Designing a minibinder against a Cupriavidus immunity protein

The target is an immunity protein from a contact-dependent growth inhibition system of Cupriavidus. The site is a largely helical surface where hydrophobic side chains lie among acidic ones, and the binder, 64 residues long, meets it with two helices.

Target sequence: MDETRYTELSHFLGIYFGQDYDLWGQNAEELIRAYICESDATMWKSMLLEIEAFRKNHVADLDAAFQREFDCAIDLTVWGFTIESFLEEVQRHLKEAI

Starting binder: SSIDKIIEDLKRIIEKIEEVIEEMEKEDENSENYKELEKKFKYYLEMYFYLLRLLFRKLKKLLQ

The predicted pose of the binder on its target:
Amino acid sequence: MDETRYTELSHFLGIYFGQDYDLWGQNAEELIRAYICESDATMWKSMLLEIEAFRKNHVADLDAAFQREFDCAIDLTVWGFTIESFLEEVQRHLKEAI
Amino acid sequence: SSIDKIIEDLKRIIEKIEEVIEEMEKEDENSENYKELEKKFKYYLEMYFYLLRLLFRKLKKLLQ
């Protein structure tokens, strides 16, 4: 799959929410904070734009598009999220960091 | 510091890479288990280079 449109979001999910997510934490908040700690404001702003574009482009097929586009190893529903509520939570953290 | 955290994470990823290589040495290159280990190796290598890039970004910022 071509990841050039959502490069930062793809890296975020594939790395921090990947198979070995427990290197960074035990829940979404800890993983998001680890990403923010290791990255910078230029990357946070880029990720916000990507999340906004992804949600706008996939209003009708968000869950299917998420599964198709990204390599998230965690079943987010087990952690109490829908795809929409998870993306909103990431956006909230990024906006607070900026 | 975020630099210290990235270095700690890189050290842990190197340990994971070493473990995967050690396990691959015990397996037949044609086995399904070897194929799974190869995917894990590529995953950890991608993580390593990503974090290394983040480290360089932090170091470049310090030099400015």

At the outset, the binder's first helix lies against the target's Leu23, Trp24 and Glu38, while its second reaches His11, Ile15, Asp20, Asp40 and Met43. Every structure and binding outcome here is a computer prediction, not a measurement. Each design is compared with the working design, the best one so far, and edits always refer to the binder.

1. Is the Glu46Pro/Tyr50Glu/Arg57Asn variant predicted to bind less well than the starting design? Yes, far less well, with no reliable placement on the target. Tyr50 had rested against the target's His11, Ile15, Tyr16 and Met43, and Arg57 had paired with its Asp40. A charge on that mostly nonpolar patch, a lost salt bridge and a helix-breaking proline could each be responsible.

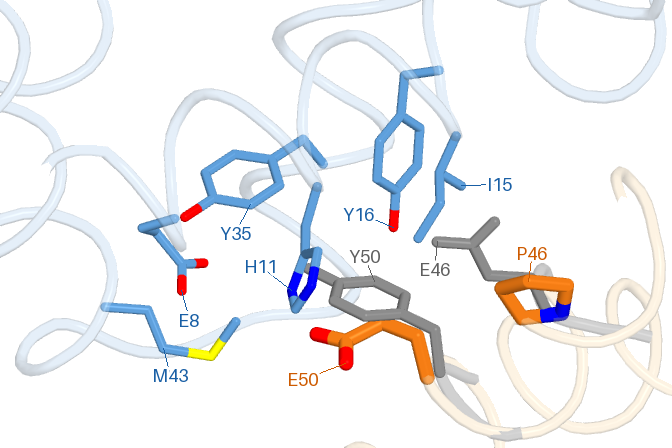
Tyr50Glu and Glu46Pro near the target's His11, Ile15 and Met43, with old side chains gray, new ones orange and target residues blue. In every panel, a dashed line is a polar contact in that particular model; the discussion ignores those that don't recur across predictions.

2. Suppose we swap in Asp9Glu/Lys40Glu/Leu51Ala: is that a predicted upgrade? No, a downgrade. Asp9 had hydrogen-bonded to the target's Trp24. The binder now shifts, and Glu9 touches the target's Ile15 but sits near the like charge of its Asp20. Binder Lys5 loses its salt bridge to the target's Glu38, and positions 40 and 51 lose their faint contacts. We keep the starting design.

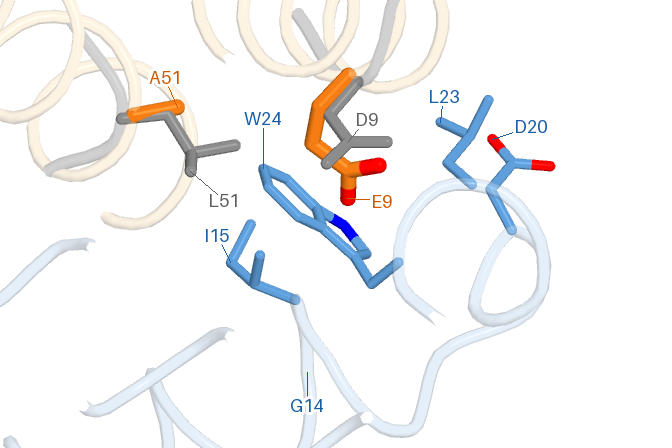
Asp9Glu and Leu51Ala near the target's Ile15, Asp20 and Trp24, with the old binder laid onto the new pose.

3. Does Arg12Tyr/Glu46Asn/Tyr50Leu compromise modelled recognition of the target? Yes, severely, and no convincing complex emerges. Arg12 had hydrogen-bonded to the backbone of the target's Leu23, while Glu46 only grazed its His11. Leucine at 50 stays hydrophobic but lacks tyrosine's reach and hydroxyl. That may matter, though three simultaneous edits leave the cause open.

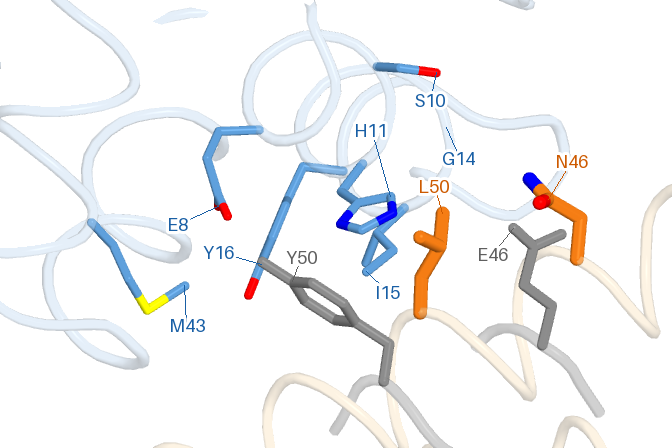
Tyr50Leu and Glu46Asn near the target's His11, Ile15 and Met43.

4. How does predicted affinity change with Asp9Tyr/Glu46Ser/Arg57Leu? It rises. Asp9 had sat close to the target's acidic Glu38. In a shifted pose, Tyr9 lies against the target's Ile15, Asp20, Leu23 and Trp24 and hydrogen-bonds to its Gly14 backbone. Ser46 bonds to the target's His11, while Leu57 gives up the salt bridge to its Asp40. Shedding two acids and covering nonpolar surface plausibly suits this site, although no single edit can claim the gain. All three enter the working design.

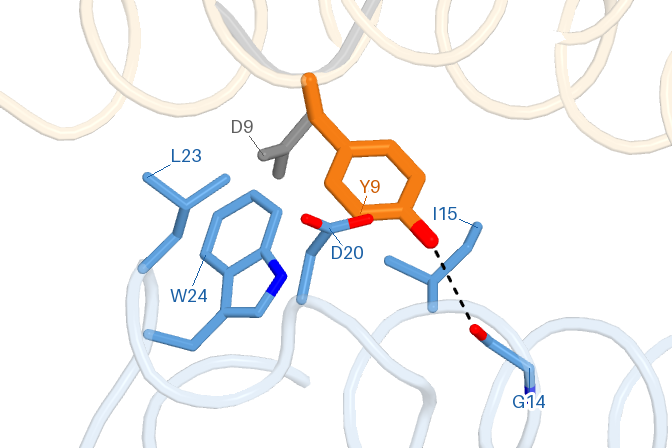
Asp9Tyr among the target's Gly14, Ile15, Asp20, Leu23 and Trp24, with the old binder laid onto the new pose.

5. Can you tell me whether Glu8Ile weakens or strengthens the predicted grip? It weakens it. The binder's Glu8 had leaned on the target's Leu23, which the shorter, branched isoleucine hardly reaches. Contacts are reshuffled elsewhere, and binder Lys16 loses its salt bridge to the target's Asp20. A hydrophobic residue seems little use if it cannot reach its neighbour.

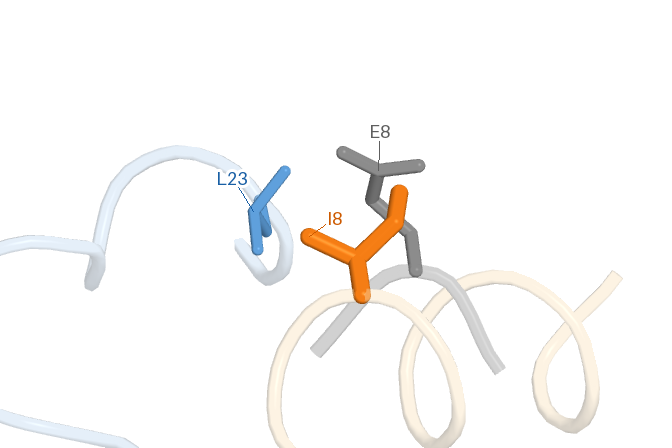
Glu8Ile beside the target's Leu23.

6. Should Lys5Ala/Tyr9Asp/Tyr50His strengthen or weaken the modelled complex? It weakens it greatly, leaving the binder without a dependable position. Lys5 and Tyr9 had both covered the target's Leu23 and Trp24, and Tyr50 had hydrogen-bonded to the target's Glu8 while covering its Ile15 and Met43. All three replacements are smaller, so lost packing on both helices is a likely explanation.

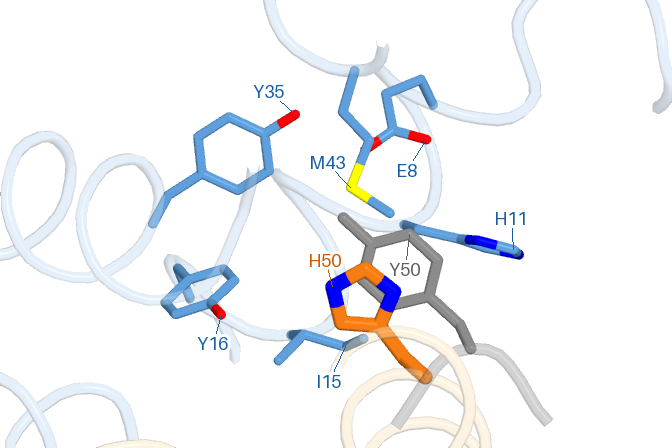
Tyr50His near the target's Glu8, His11, Ile15 and Met43.

7. Is the Tyr9Arg/Leu54Tyr variant expected to bind less well than the working design? Yes, much less well, and no trustworthy arrangement is found. Arginine brings a charge to where Tyr9 met the target's Ile15, Leu23 and Trp24. Tyrosine adds bulk where Leu54 fitted against its Glu38 and Met43. Either could spoil the fit.

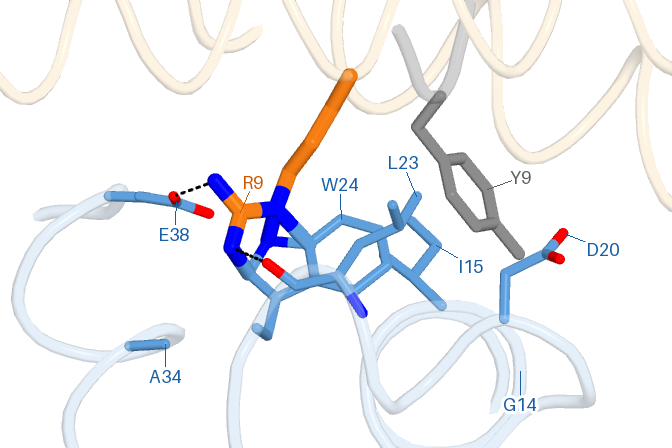
Tyr9Arg near the target's Ile15, Asp20, Leu23 and Trp24.

8. Suppose we try Leu54Ala alone: would predicted binding improve? No, it is more of a wash. Alanine loses leucine's contact with the target's Met43 and only brushes its Glu38, which binder Ile6 now touches. Leucine's packing here therefore appears dispensable, but with nothing gained, the working design keeps Leu54.

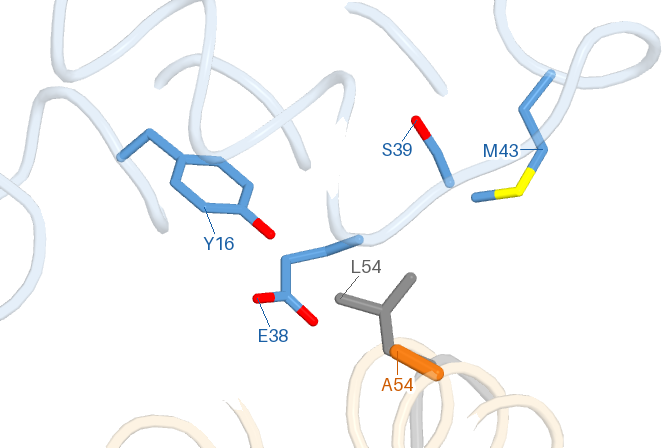
Leu54Ala near the target's Glu38 and Met43.

9. Does Lys16Gln compromise predicted recognition? Yes, recognition suffers. Lys16 had formed a salt bridge with the target's Asp20, whereas neutral glutamine makes no lasting contact. Since this is the only edit, we can reasonably infer that the charge pair is useful.

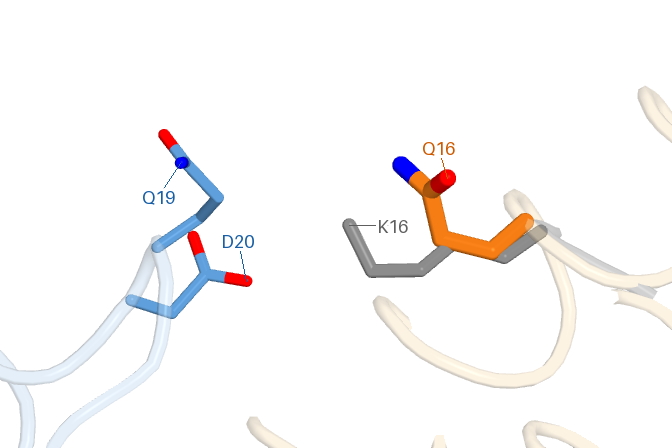
Lys16Gln near the target's Gln19 and Asp20.

10. What happens to predicted affinity with Arg12His? It falls sharply. Arg12 had touched the target's Leu23 and formed a salt bridge with its Asp20. Histidine, shorter and mostly uncharged, still touches Asp20 but offers a hydrogen bond in place of the charge pair. Binder Lys16 loses its own bridge too, and Tyr9 leaves the target's Trp24. Long, positive side chains seem to anchor this part of the first helix.

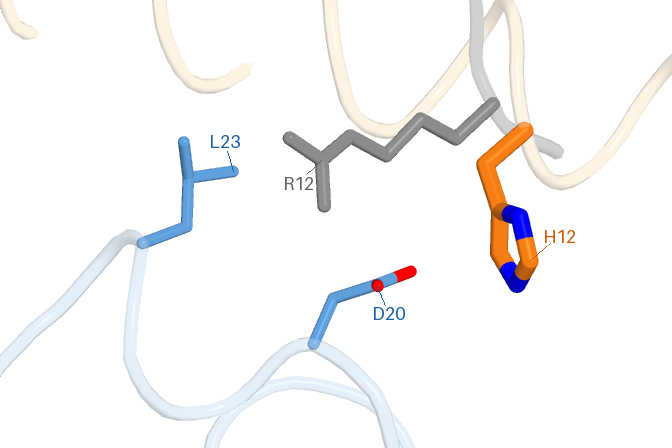
Arg12His near the target's Asp20 and Leu23.

11. Would you say Tyr50Lys weakens or strengthens the computed grip? It weakens it greatly. Lysine still touches the target's His11 and Ile15, but lacks tyrosine's contacts with its Glu8 and Met43. The binder shifts, and although Arg53 picks up the target's His11, binder Tyr9, Tyr43 and Ser46 each lose a hydrogen bond. A flexible, charged chain appears a poor substitute for the broad ring.

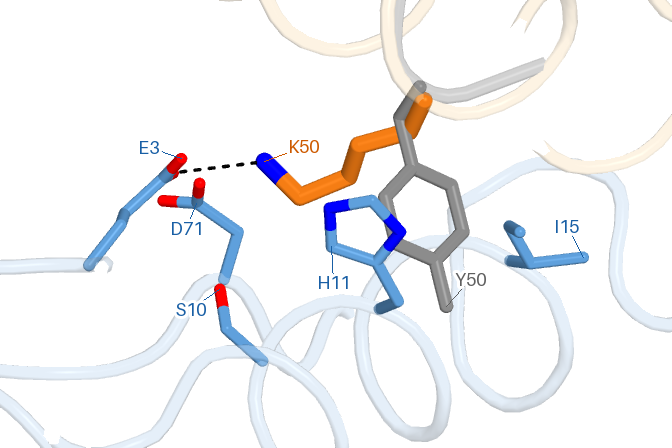
Tyr50Lys near the target's His11 and Ile15, with the old binder laid onto the new pose.

12. Does Ser2Pro/Ser46Ala/Leu54Asp strengthen or weaken the predicted complex? It weakens it drastically, and no credible binding mode remains. Ser2 had scarcely met the target, but Ala46 cannot keep serine's hydrogen bond to the target's His11, and Asp54 puts an acid where leucine touched its Glu38. Alanine was tolerated at 54, so repulsion is a better suspect there than lost bulk, though the other edits may contribute.

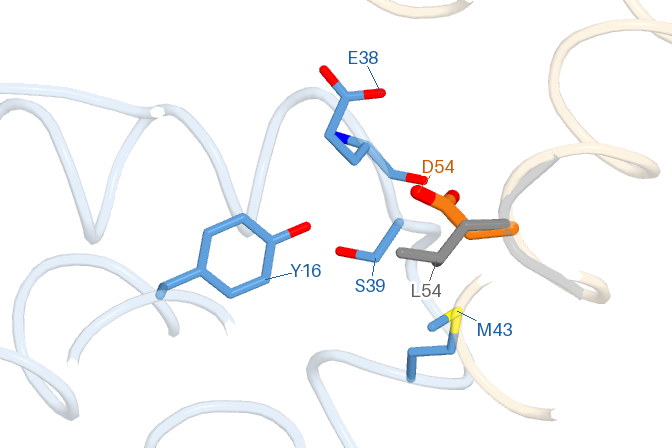
Leu54Asp near the target's Glu38 and Met43, with the variant laid onto the earlier design's pose.

13. Is the Arg53Ile/Lys61Arg variant predicted to bind less well than the working design? No, it binds better. Lys61 had only grazed the target's Ser39, whereas Arg61 hydrogen-bonds to the backbone of both Cys37 and Ser39. Ile53 touches the target's Met43 less than arginine did, but binder Leu57 now settles against it, and Leu54 reaches the target's Ser39. Arginine's several hydrogen-bond donors offer a plausible reason, though the edits are not tested apart. Both join the working design.

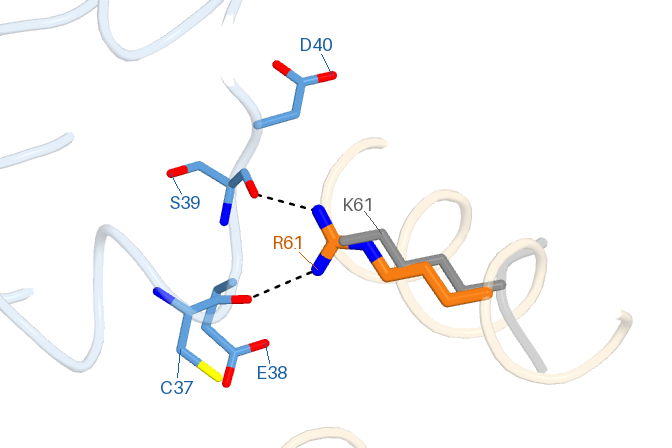
Lys61Arg near the target's Cys37, Ser39 and Asp40.

14. Suppose we bring in Lys5Arg/Tyr9Phe/Tyr43Asp: is that an upgrade in the prediction? No, binding is about the same. Arg5 leaves the target's Leu23 but gains a salt bridge to its Glu38 and a bond to its Trp24 backbone. Phe9 keeps tyrosine's packing without its hydrogen bonds. Asp43 replaces a contact with the target's Asp71 by a pairing of like charges. Gains and losses may cancel, and none of these edits is kept.

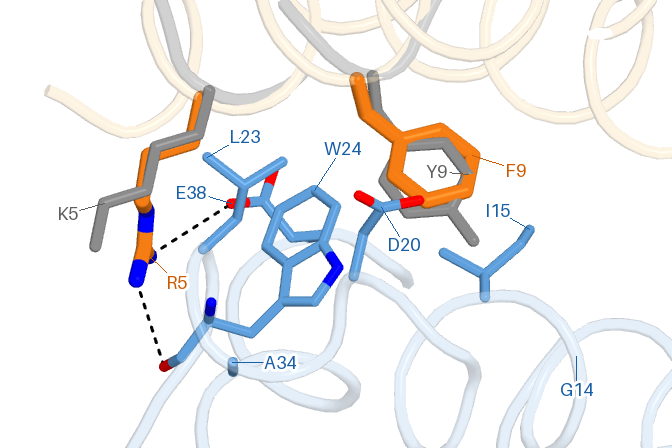
Tyr9Phe and Lys5Arg near the target's Ile15, Leu23, Trp24 and Glu38.

15. Does Met47Asp compromise computed recognition? Yes, recognition declines. Met47 had lain over the target's Gly14 and Ile15. Aspartate still touches Ile15 and bonds to the target's His11, and new salt bridges appear elsewhere, but Gly14 is lost and binder Leu57 leaves the target's Met43. The cost of pressing a charge against nonpolar surface probably outweighs the added bonds.

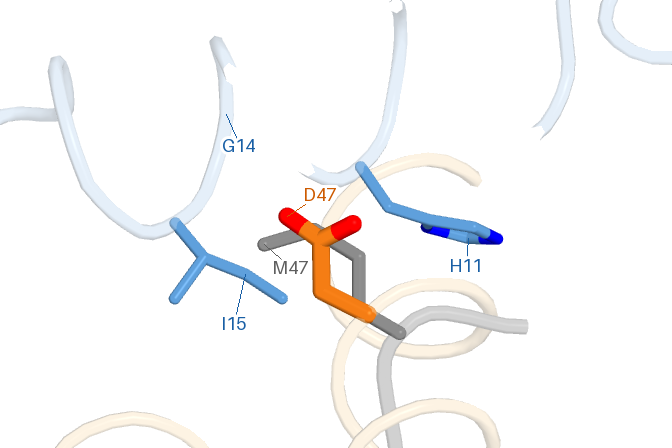
Met47Asp near the target's His11, Gly14 and Ile15.

16. Where does predicted affinity go with Ser2Arg/Met47Val/Leu51Phe? It drops steeply. Arg2 turns a hydrogen bond with the target's Glu38 into a salt bridge, and Phe51 adds the target's Trp24 to leucine's contact with Ile15. However, Val47 no longer reaches the target's Gly14, and binder Tyr9, Tyr43 and Leu54 each lose a contact. Altered shapes around Ile15 may unsettle the fit, but the contacts do not readily explain so large a fall.

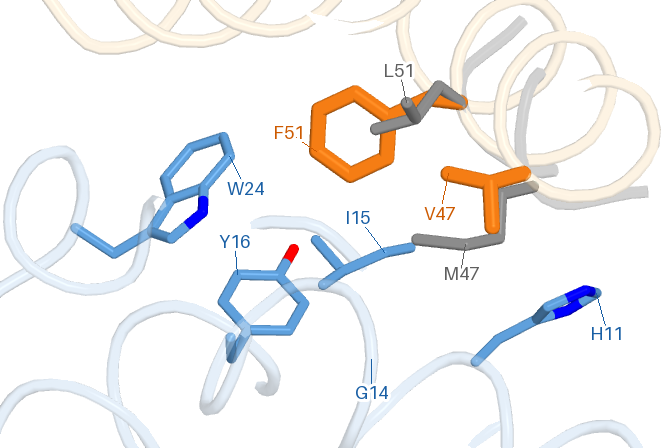
Met47Val and Leu51Phe near the target's Gly14, Ile15 and Trp24.

17. Can you say whether Tyr9Met weakens or strengthens the predicted grip? It strengthens it. Methionine keeps the contacts with the target's Asp20, Leu23 and Trp24, while giving up Ile15 and the backbone hydrogen bonds to Gly14 and Ile15. Binder Lys58 also loses a salt bridge to the target's Glu38. These losses do not explain the gain; perhaps a flexible nonpolar chain fits more comfortably than a ring. Met9 enters the working design.

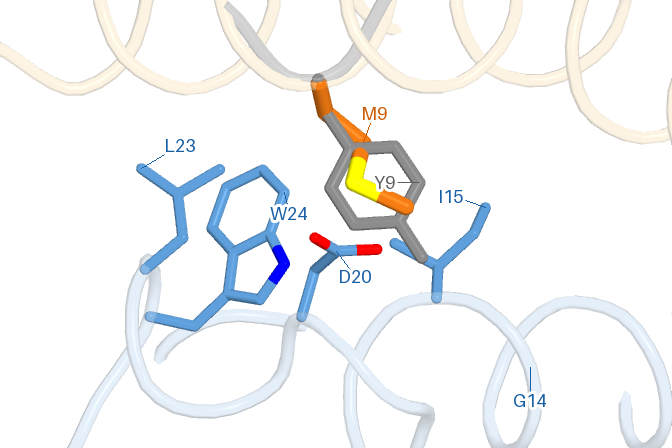
Tyr9Met near the target's Asp20, Leu23 and Trp24.

18. Is Tyr50Thr expected to strengthen or weaken the complex? It weakens it. Threonine touches and hydrogen-bonds to the target's His11, but loses tyrosine's contacts with its Glu8, Ile15 and Met43. It is presumably too short to span the patch, so Tyr50 stays.

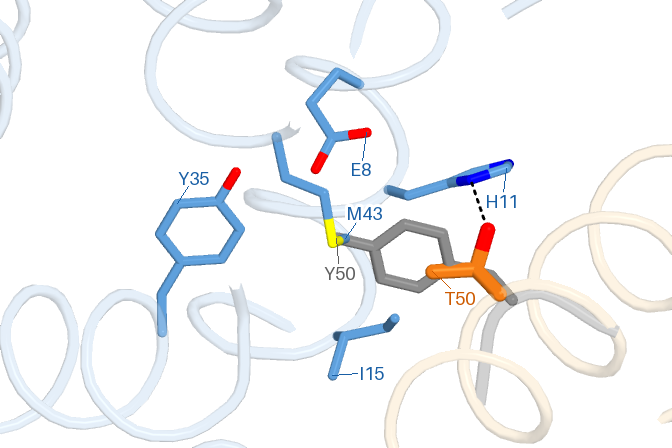
Tyr50Thr near the target's Glu8, His11, Ile15 and Met43.

The best design overall is number 17, which carries Asp9Met/Glu46Ser/Arg53Ile/Arg57Leu/Lys61Arg. It is predicted to bind far better than the starting design, with a confidently modelled interface.

Final binder: SSIDKIIEMLKRIIEKIEEVIEEMEKEDENSENYKELEKKFKYYLSMYFYLLILLFLKLKRLLQ

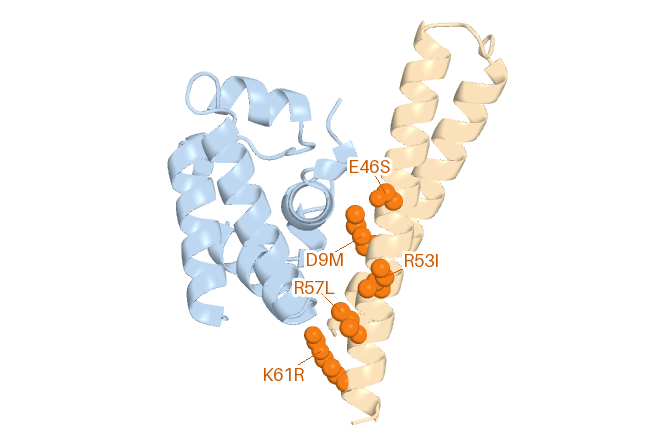
The whole final complex, with the target pale blue, the binder pale orange and side chains that differ from the start shown as orange spheres.

So what does this target want? On the binder's first helix, the predictions favor an uncharged, hydrophobic residue at 9, best of all methionine, against the target's Leu23 and Trp24. They also favor long, positive side chains at 12 and 16 facing the target's Asp20, and glutamate over isoleucine at 8.

On the second helix, they favor Tyr50, spanning the target's Glu8, His11, Ile15 and Met43, and Met47 over its Gly14 and Ile15. Position 54 accepts leucine or alanine. Binder Ser46 at the target's His11, Ile53 and Leu57 near its Met43, and Arg61 at its Cys37 and Ser39 backbone all belong to the favored design, though each arrived alongside other edits.

The predictions argue against replacing Tyr50, removing the positive charges at 12 and 16, or putting an acid at 47. With less certainty, they also discourage a charge at 9, an acid or a large ring at 54, and proline within the helices.